# A minibinder against glutamyl-tRNA amidotransferase

Let's begin with our starting design, a 63-residue minibinder that lays its second and third helices against a largely helical surface of bacterial glutamyl-tRNA amidotransferase.

Here is the target: MKSEIQAALKEALKSRDKIKLETLRGLLTAMQYEEIEKKVDQLPKEACLAIIQREIKKRNEEIDFANQAKRSDLIDKLKAEIAALDAFLPPQLASEQLTELLNGYKAKNPGMNMGVAMKTLKDSYPGQYDAKLASELAKKIFA

And here is the starting binder: SSAKAKRLLKKYKNSPILSIAKSFLADIDDDDDDDDEDERVDDLDDFLKDQQPIYNLKKKAFQ

Here is the predicted structure of the unmutated complex.
Amino acid sequence: MKSEIQAALKEALKSRDKIKLETLRGLLTAMQYEEIEKKVDQLPKEACLAIIQREIKKRNEEIDFANQAKRSDLIDKLKAEIAALDAFLPPQLASEQLTELLNGYKAKNPGMNMGVAMKTLKDSYPGQYDAKLASELAKKIFA
Amino acid sequence: SSAKAKRLLKKYKNSPILSIAKSFLADIDDDDDDDDEDERVDDLDDFLKDQQPIYNLKKKAFQ
Repeated sequence: MKSEIQAALKEALKSRDKIKLETLRGLLTAMQYEEIEKKVDQLPKEACLAIIQREIKKRNEEIDFANQAKRSDLIDKLKAEIAALDAFLPPQLASEQLTELLNGYKAKNPGMNMGVAMKTLKDSYPGQYDAKLASELAKKIFA
Repeated sequence: SSAKAKRLLKKYKNSPILSIAKSFLADIDDDDDDDDEDERVDDLDDFLKDQQPIYNLKKKAFQ
């Protein structure tokens, strides 16, 4: 994951894409500090994807505030930052797809609990869904 | 410029991040003197400034 980000940093440097360069510098730094905290040389891909999703979620929340302040320049910058981060994510599962997957897990394994279902989803689709949304759906399905 | 790139490599010559500096410069280095090349070298220096303390912290953490 870091090598892909470093390659994109090189391209942003060559093209002088300041927004992309600064966004990806921040992403790489966040991953590297987590590596230090956890005392690992490299984070597992799942952890890297979680960091990227968190950075995107934070910027989506900032867009909500920028909309209220009618700051179109800030919205454009935030959308460019999200696009730079999104390039490293696999395709995201929508609410309908998550519901179908979770219902399928329940149908195939009637004794399955929410914890096992969430682990199955995490193992099968790392970084492809909003964890809070999936948890809320699973809570309803496995209630 | 080439002169700015040479100063950058000299700045990091004894640093373990020198290989990163060389790799990035190979992609952006241009013998032509233009203002865009100097800005790219400055942006690279900003990135390397971020990386040097991280490398030092990793060395400590993994002792």

Helix 2 sits by the target's Leu9, Lys10, Leu13 and Lys14. Helix 3 runs from the target's Arg16, past Arg25 and Gln32, out to Ile36 and the loop beyond. Every structure and binding verdict you'll hear comes from computation, not experiment. Each trial mutates the running best and is compared with it.

## A binder loop and two greasy patches

We open with Asp29 to Glu, in a binder loop that has no lasting contact with the target. Introduce this mutation and what you get is no real shift in predicted binding. Glutamate stays out of contact too, which probably explains it. We keep Asp29.

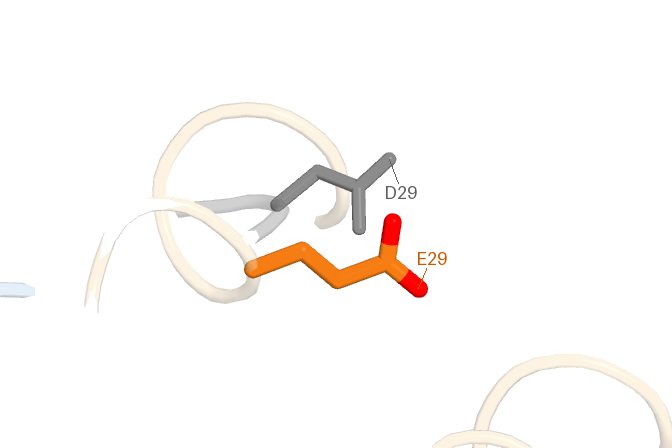
Asp29 to Glu, with the old side chain gray and the new one orange; target residues, blue in these close-ups, are too distant to appear here. The close-ups each come from a single predicted structure, whose polar contacts are dashed; some don't hold up in repeat predictions, and the text doesn't count them.

Next is Leu57 to Met, on helix 3, where leucine rests against the target's Ile36. If I had to sum up the prediction in a word, it'd be neutral. Methionine holds Ile36 and also reaches the target's Tyr33, so one flexible, greasy side chain seems about as good as the other. Leucine stays.

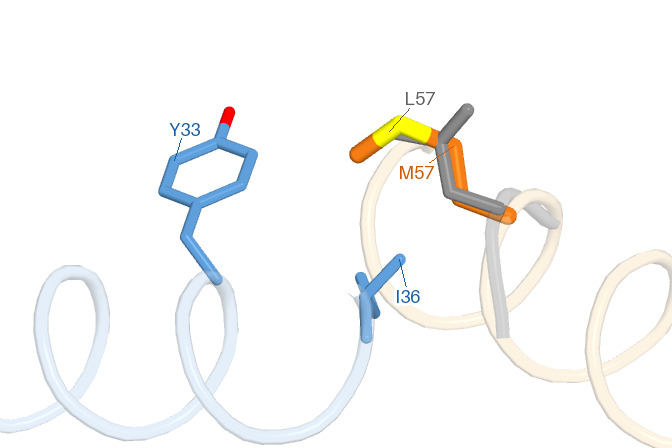
Leu57 to Met, beside the target's Tyr33 and Ile36.

Now a pair, Phe24 to Val and Leu44 to Met. Phe24, on helix 2, covers the target's Leu9, Lys10 and Leu13, while Leu44 meets Leu13 from helix 3. Predicted affinity after these mutations: reduced. Methionine still touches Leu13, but the smaller valine lets go of Leu9. Thinner hydrophobic packing is a plausible cause, though we can't separate the two changes. Neither is kept.

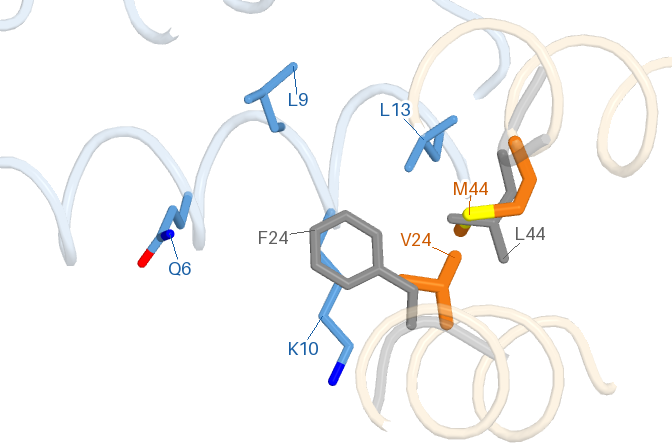
Phe24 to Val and Leu44 to Met, near the target's Leu9, Lys10 and Leu13.

## Polar contacts along helix 3

Take Arg40 to Glu. The arginine lies along the target's Leu13, Lys14 and Arg16, and hydrogen-bonds to the backbone of Lys14. Swapping in glutamate leaves a far weaker predicted binder. The model can't place it with any certainty, so there are no new contacts to read. An acid might look attractive among these basic neighbors, but it cannot donate that hydrogen bond.

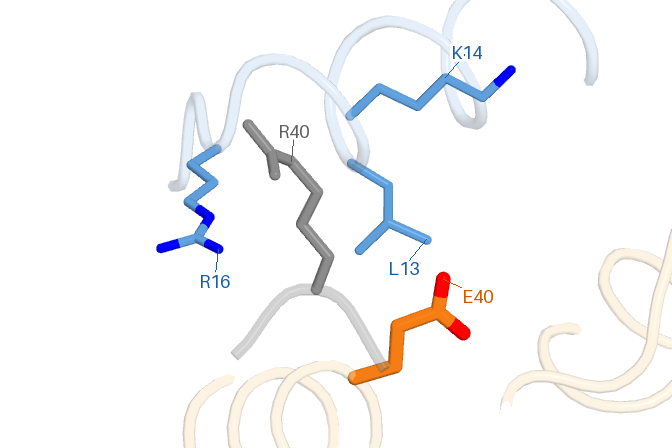
Arg40 to Glu, with the target's Leu13, Lys14 and Arg16.

What about Arg40 to Lys, at that same backbone contact? With lysine in place, predicted binding is sharply reduced, and the pose is again unreliable. Positive charge alone, then, doesn't seem to be enough. Arginine's flat guanidinium group may offer packing and hydrogen-bond geometry that lysine can't match. Arg40 stays.

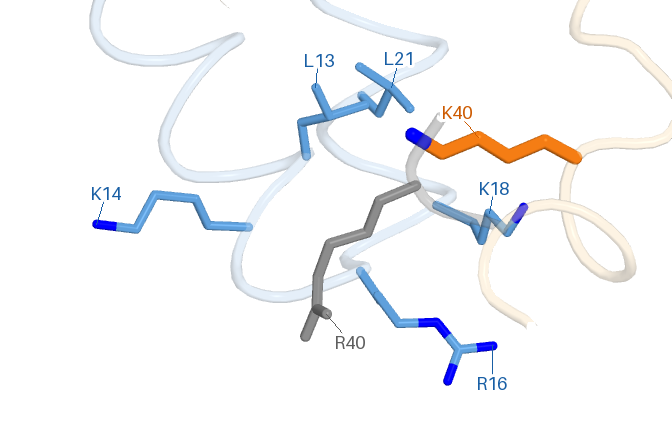
Arg40 to Lys, laid onto the earlier design's pose, near the target's Leu13, Lys14 and Arg16.

Further along comes Gln51 to His, where glutamine hydrogen-bonds to the target's Gln32. Here's the takeaway: predicted binding deteriorates badly. No trustworthy arrangement emerges. My guess is that a rigid ring can't put a donor or acceptor where the flexible amide does. We keep the glutamine.

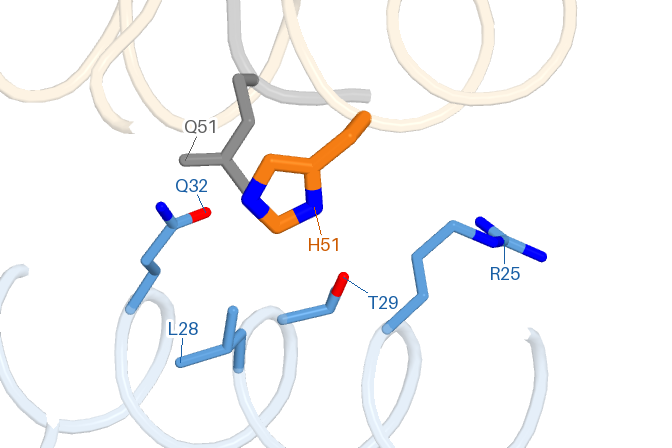
Gln51 to His, among the target's Arg25, Leu28, Thr29 and Gln32.

## Around the target's Leu13 and Ile36

This trial combines Leu44 to Ala with Lys58 to Arg. Leu44 touches the target's Leu13. Lys58, late in helix 3, leans on the target's Glu35 and Ile36, forms a salt bridge with Glu35, and sits near the like-charged Lys2. Introduce both and you get a steep decline in predicted binding, with no dependable pose. Alanine could leave a gap beside Leu13, but this trial alone can't assign blame. Both are dropped.

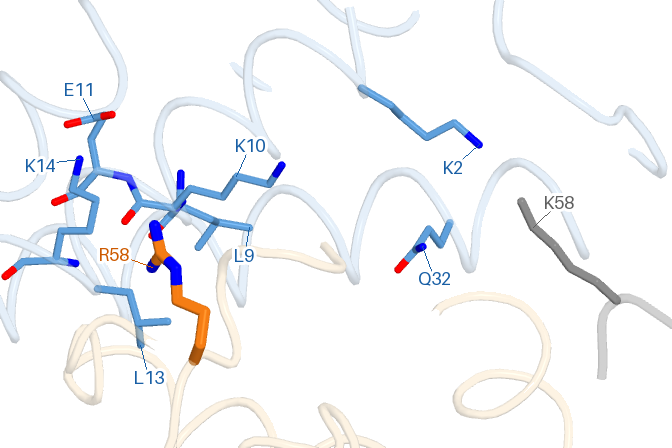
Lys58 to Arg, from the double mutant laid onto the earlier design's pose, with target residues including Lys2, Leu13 and Gln32.

Back on helix 2, we try Phe24 to Asp, replacing the ring over the target's Leu9, Lys10 and Leu13. In a word, the prediction is worse, and by a wide margin. The model no longer settles on a convincing complex. Although Lys10 is nearby, a small charged group is probably a poor cover for two leucines. Phe24 stays.

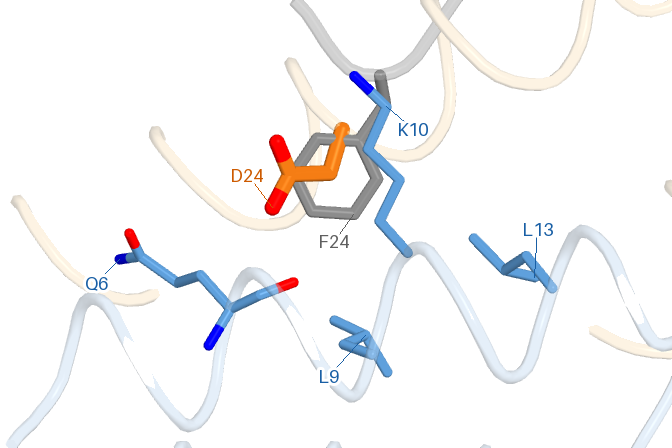
Phe24 to Asp, facing the target's Leu9, Lys10 and Leu13.

Now Leu44 to Phe with Lys58 to Arg, revisiting the contacts with the target's Leu13 and with its Glu35 and Ile36. Expected affinity after this pair: reduced. Arg58 bridges to both Glu35 and the target's Asp41, and Phe44 touches Leu13. Yet the binder's Phe24 loses Leu9 and its Arg40 loses Leu13, perhaps through crowding. With Arg58 present in both cases, phenylalanine at 44 does less harm than alanine, suggesting that the position needs some bulk. We keep neither mutation.

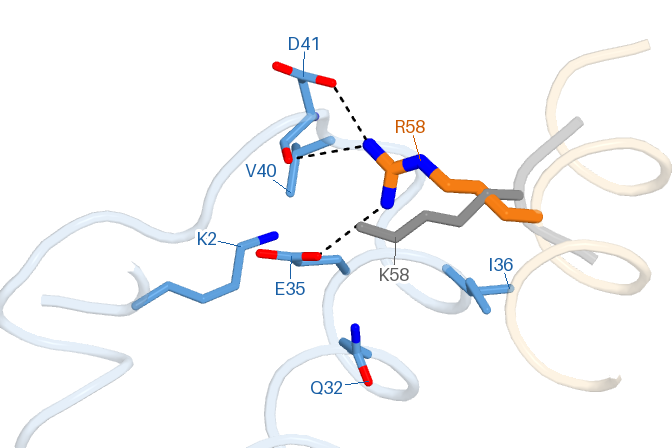
Lys58 to Arg in the Phe44 variant, near the target's Glu35, Ile36 and Asp41.

Then come Arg40 to Ser and Lys58 to Ile, changing the residues that bond to the target's Lys14 backbone and to its Glu35. Swapping these in gives a much weaker predicted binder, whose position is uncertain. Serine is short and isoleucine cannot form a salt bridge, so either could contribute. Both are set aside.

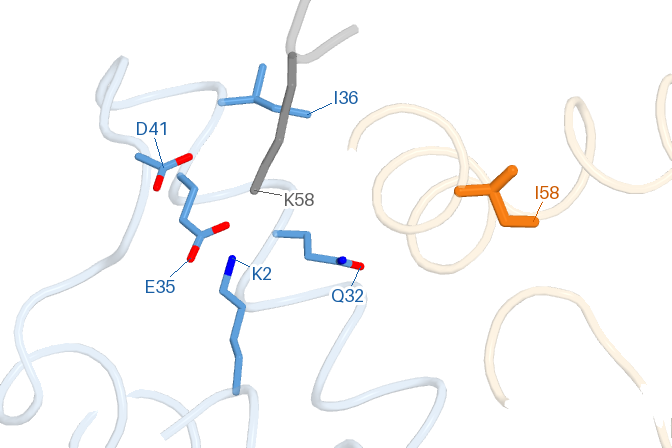
Lys58 to Ile, from the double mutant laid onto the earlier design's pose, near the target's Glu35 and Ile36.

We return to the leucine against the target's Ile36, with Leu57 to Phe. With this applied, modelled binding is reduced. The ring still touches Ile36, and the binder's Gln51 even gains a hydrogen bond to the target's Thr29, so the contacts don't explain the decline. The starting design remains our running best.

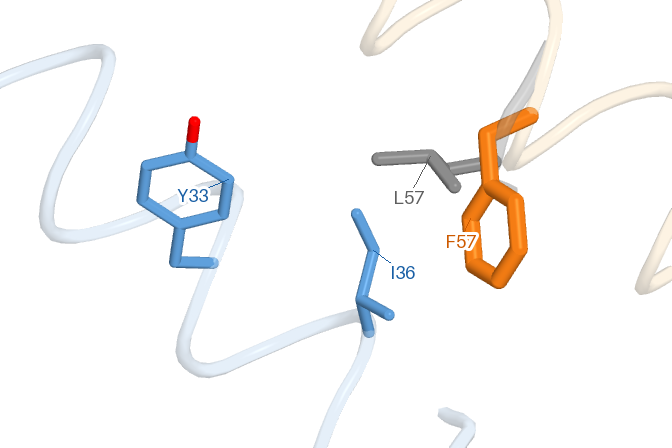
Leu57 to Phe, beside the target's Tyr33 and Ile36.

## Helix 2 and the length of helix 3

Consider Asp27 to Tyr, on helix 2, where aspartate rests against the target's Lys10 and makes a salt bridge with it. The takeaway here: predicted binding improves. Tyrosine lies across the target's Lys10, Glu11 and Lys14, and hydrogen-bonds to Glu11. Lysines have long hydrocarbon stems, and covering them with a ring may be worth more than one exposed salt bridge. This becomes the running best.

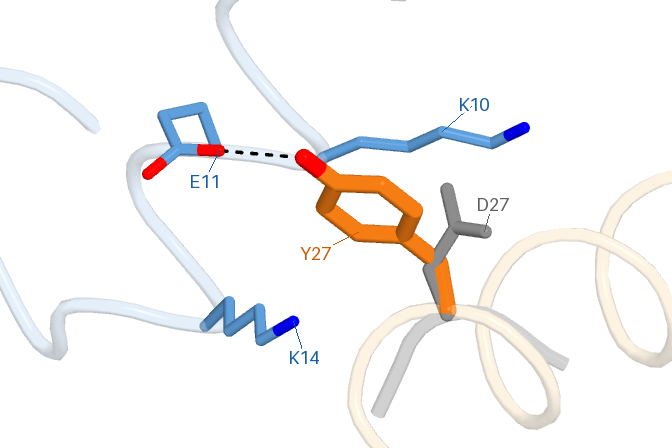
Asp27 to Tyr, with the target's Lys10, Glu11 and Lys14.

Next, Phe47 to Ala, in the middle of helix 3, where the ring nestles among the target's Leu9, Arg25 and Leu28. Introduce alanine and you get a large drop in predicted binding. The complex can't be modelled reliably, presumably because a methyl group leaves that hydrophobic space unfilled. Phe47 stays.

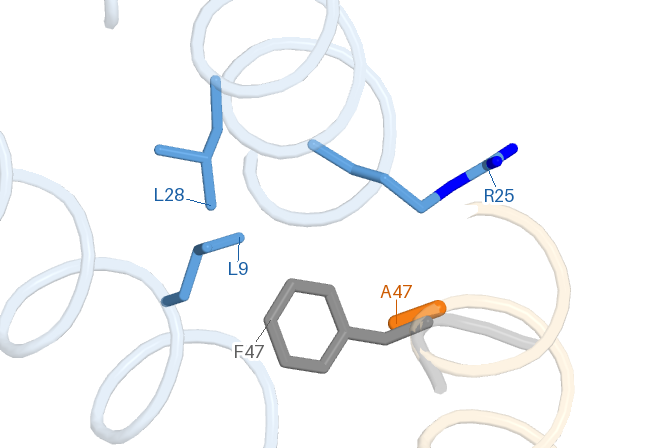
Phe47 to Ala, among the target's Leu9, Arg25 and Leu28.

Now Tyr27 to Asp together with Ile28 to Val. The tyrosine spans the target's Lys10, Glu11 and Lys14, and the isoleucine touches its Leu13 and Lys14. My one-word summary of the prediction is worse. Valine keeps both neighbors, while aspartate is left with just the Lys10 salt bridge. That fits the earlier comparison at position 27, though valine's own effect is unknown. We hold on to Tyr27 and Ile28.

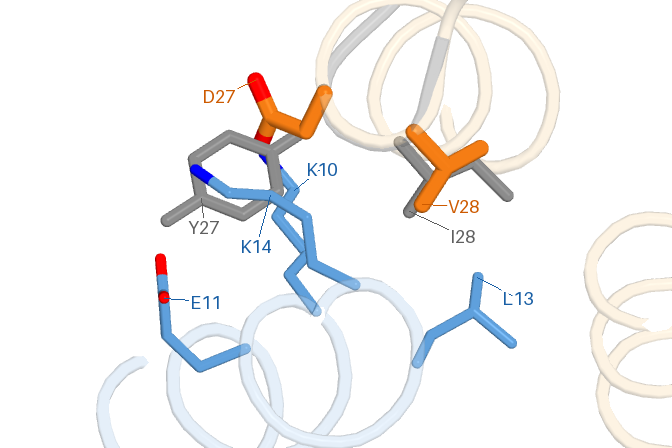
Tyr27 to Asp and Ile28 to Val, with the target's Lys10, Glu11, Leu13 and Lys14.

The next pair, both on helix 3, is Asp36 to Ala and Pro53 to Arg. Asp36 forms a salt bridge with the target's Arg16, and Pro53 has no regular partner. Predicted affinity after these mutations: improved. Ala36 still touches Arg16, without the salt bridge, and Arg53 hydrogen-bonds to the target's Tyr33. That bond may help, and both new residues generally suit a helix better than the old ones, but we can't divide the credit. Both join Tyr27 in the running best.

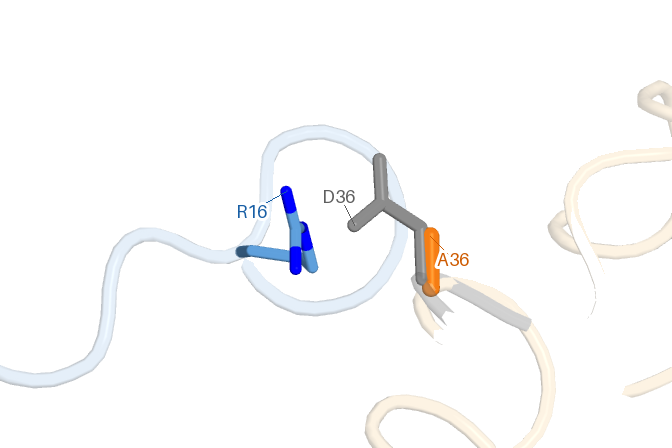
Asp36 to Ala, from the double mutant, beside the target's Arg16.

## The Leu13 patch, its rim and the far loop

Here we have Phe24 to Asn and Lys58 to Ser. The ring covers the target's Leu9, Lys10 and Leu13, and the lysine pairs with its Glu35. Swapping in both leaves a far weaker binder in the prediction. The pose shifts: Asn24 now hydrogen-bonds to the target's Arg25, Ser58 finds no steady partner, and the binder's Ser23 and Ile28 lose their contacts. Weakening two distant attachment points may let the binder slide. We discard both.

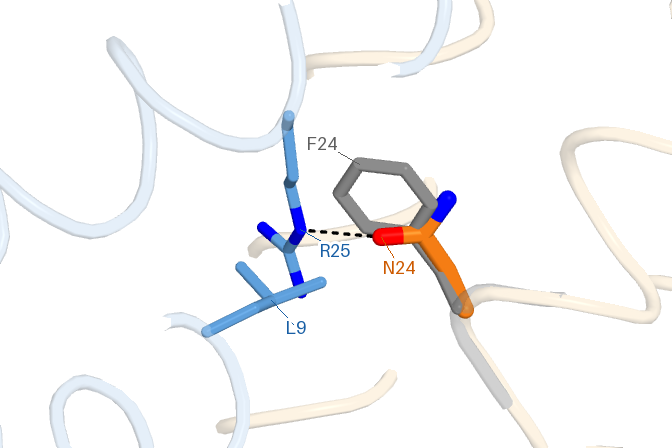
Phe24 to Asn, with the old binder laid onto the new pose, near the target's Leu9 and Arg25.

On helix 3, we try Asp43 to Phe. Aspartate touches the target's Lys18 and Leu21, with a salt bridge to Lys18. With phenylalanine applied, binding is expected to be reduced. The ring meets the target's Leu21, Glu22 and Arg25, but the Lys18 bridge is gone, as is the one from the binder's Glu39 to the target's Arg16. The new packing apparently doesn't repay the disturbed charge network. Asp43 stays.

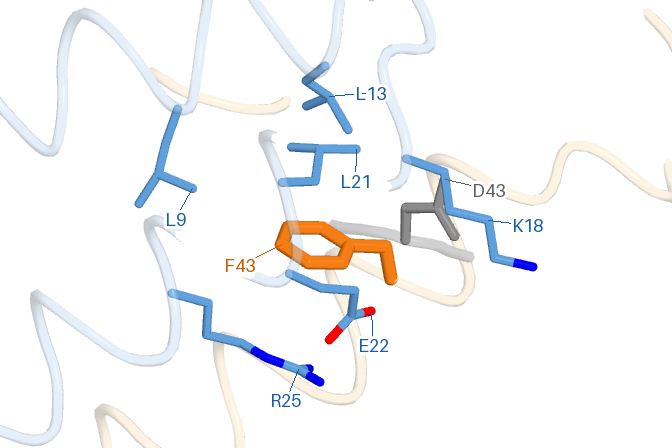
Asp43 to Phe, near the target's Lys18, Leu21, Glu22 and Arg25.

Then Phe24 to Tyr with Arg40 to Asn. Phe24 sits over the target's Leu9, Lys10 and Leu13, and Arg40 by now hydrogen-bonds to the backbones of both Leu13 and Lys14. Here's the takeaway: modelled binding deteriorates. Tyrosine loses Leu9. Asparagine keeps the Leu13 backbone bond and touches the target's Arg16, but gives up Lys14. The surviving bond may help preserve a pose, while either loss could explain the decline. Neither mutation is kept.

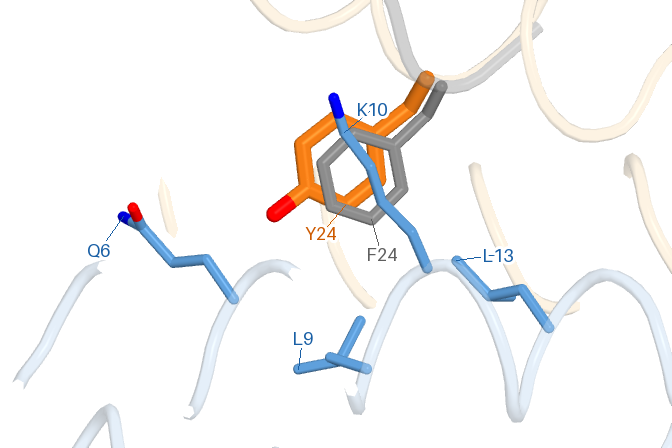
Phe24 to Tyr, from the double mutant, with the target's Leu9, Lys10 and Leu13.

At the tip of helix 3 is Phe62 to Tyr, where the ring rests on the target's Lys39 and Val40. Introduce tyrosine and you get essentially no shift in predicted binding. It only grazes those residues and the target's Asp41, and the binder's Phe24 loses contact with Leu13. The tip may contribute little, and we keep Phe62.

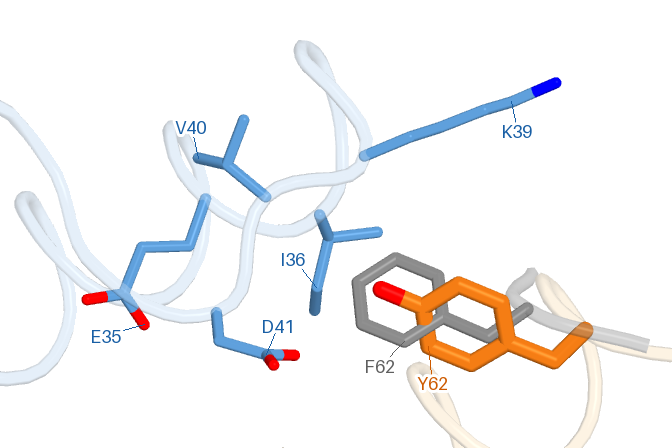
Phe62 to Tyr, near the target's Lys39, Val40 and Asp41.

## What this target asks of a binder

The overall best carries Asp27 to Tyr, Asp36 to Ala and Pro53 to Arg. It is predicted to bind far better than the start, with a confidently modelled interface.

Here is its sequence: SSAKAKRLLKKYKNSPILSIAKSFLAYIDDDDDDDAEDERVDDLDDFLKDQQRIYNLKKKAFQ

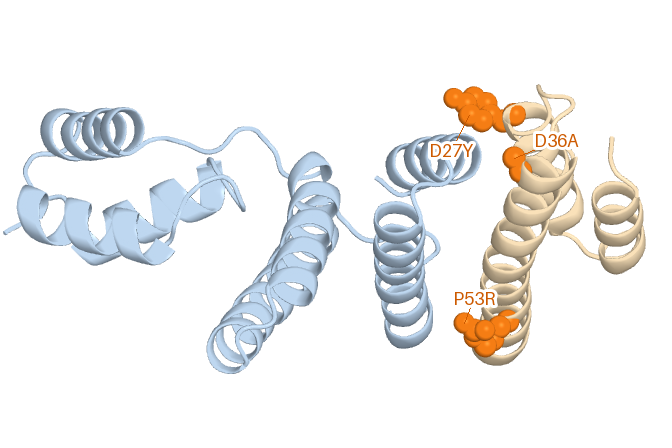
The final complex, with the target pale blue, the binder pale orange and the side chains that differ from the start as orange spheres.

So what do the predictions favor? They favor a hydrophobic center, with the binder's Phe24 and Phe47 covering the target's Leu9, Leu13 and Leu28. Leucine at binder position 44 completes it, although we never change that residue alone. They also favor specific polar partners: Arg40 for the target's backbone around Lys14, Asp43 for its Lys18, and Gln51 for its Gln32.

At the edges, they prefer tyrosine to aspartate at binder position 27, and Ala36 with Arg53 as a pair. Position 57 takes leucine or methionine, and Lys58 is the cautious choice, since its replacements only come in pairs. Positions 29 and 62 tolerate the conservative changes we try.

The predictions argue against shrinking the central rings, putting an acid at 24, replacing Arg40 even with lysine, placing histidine at 51, or adding phenylalanine at 43 or 57. Above all, they caution against choosing by charge alone: this surface is rich in basic residues, yet shape and packing seem to decide where an acid belongs.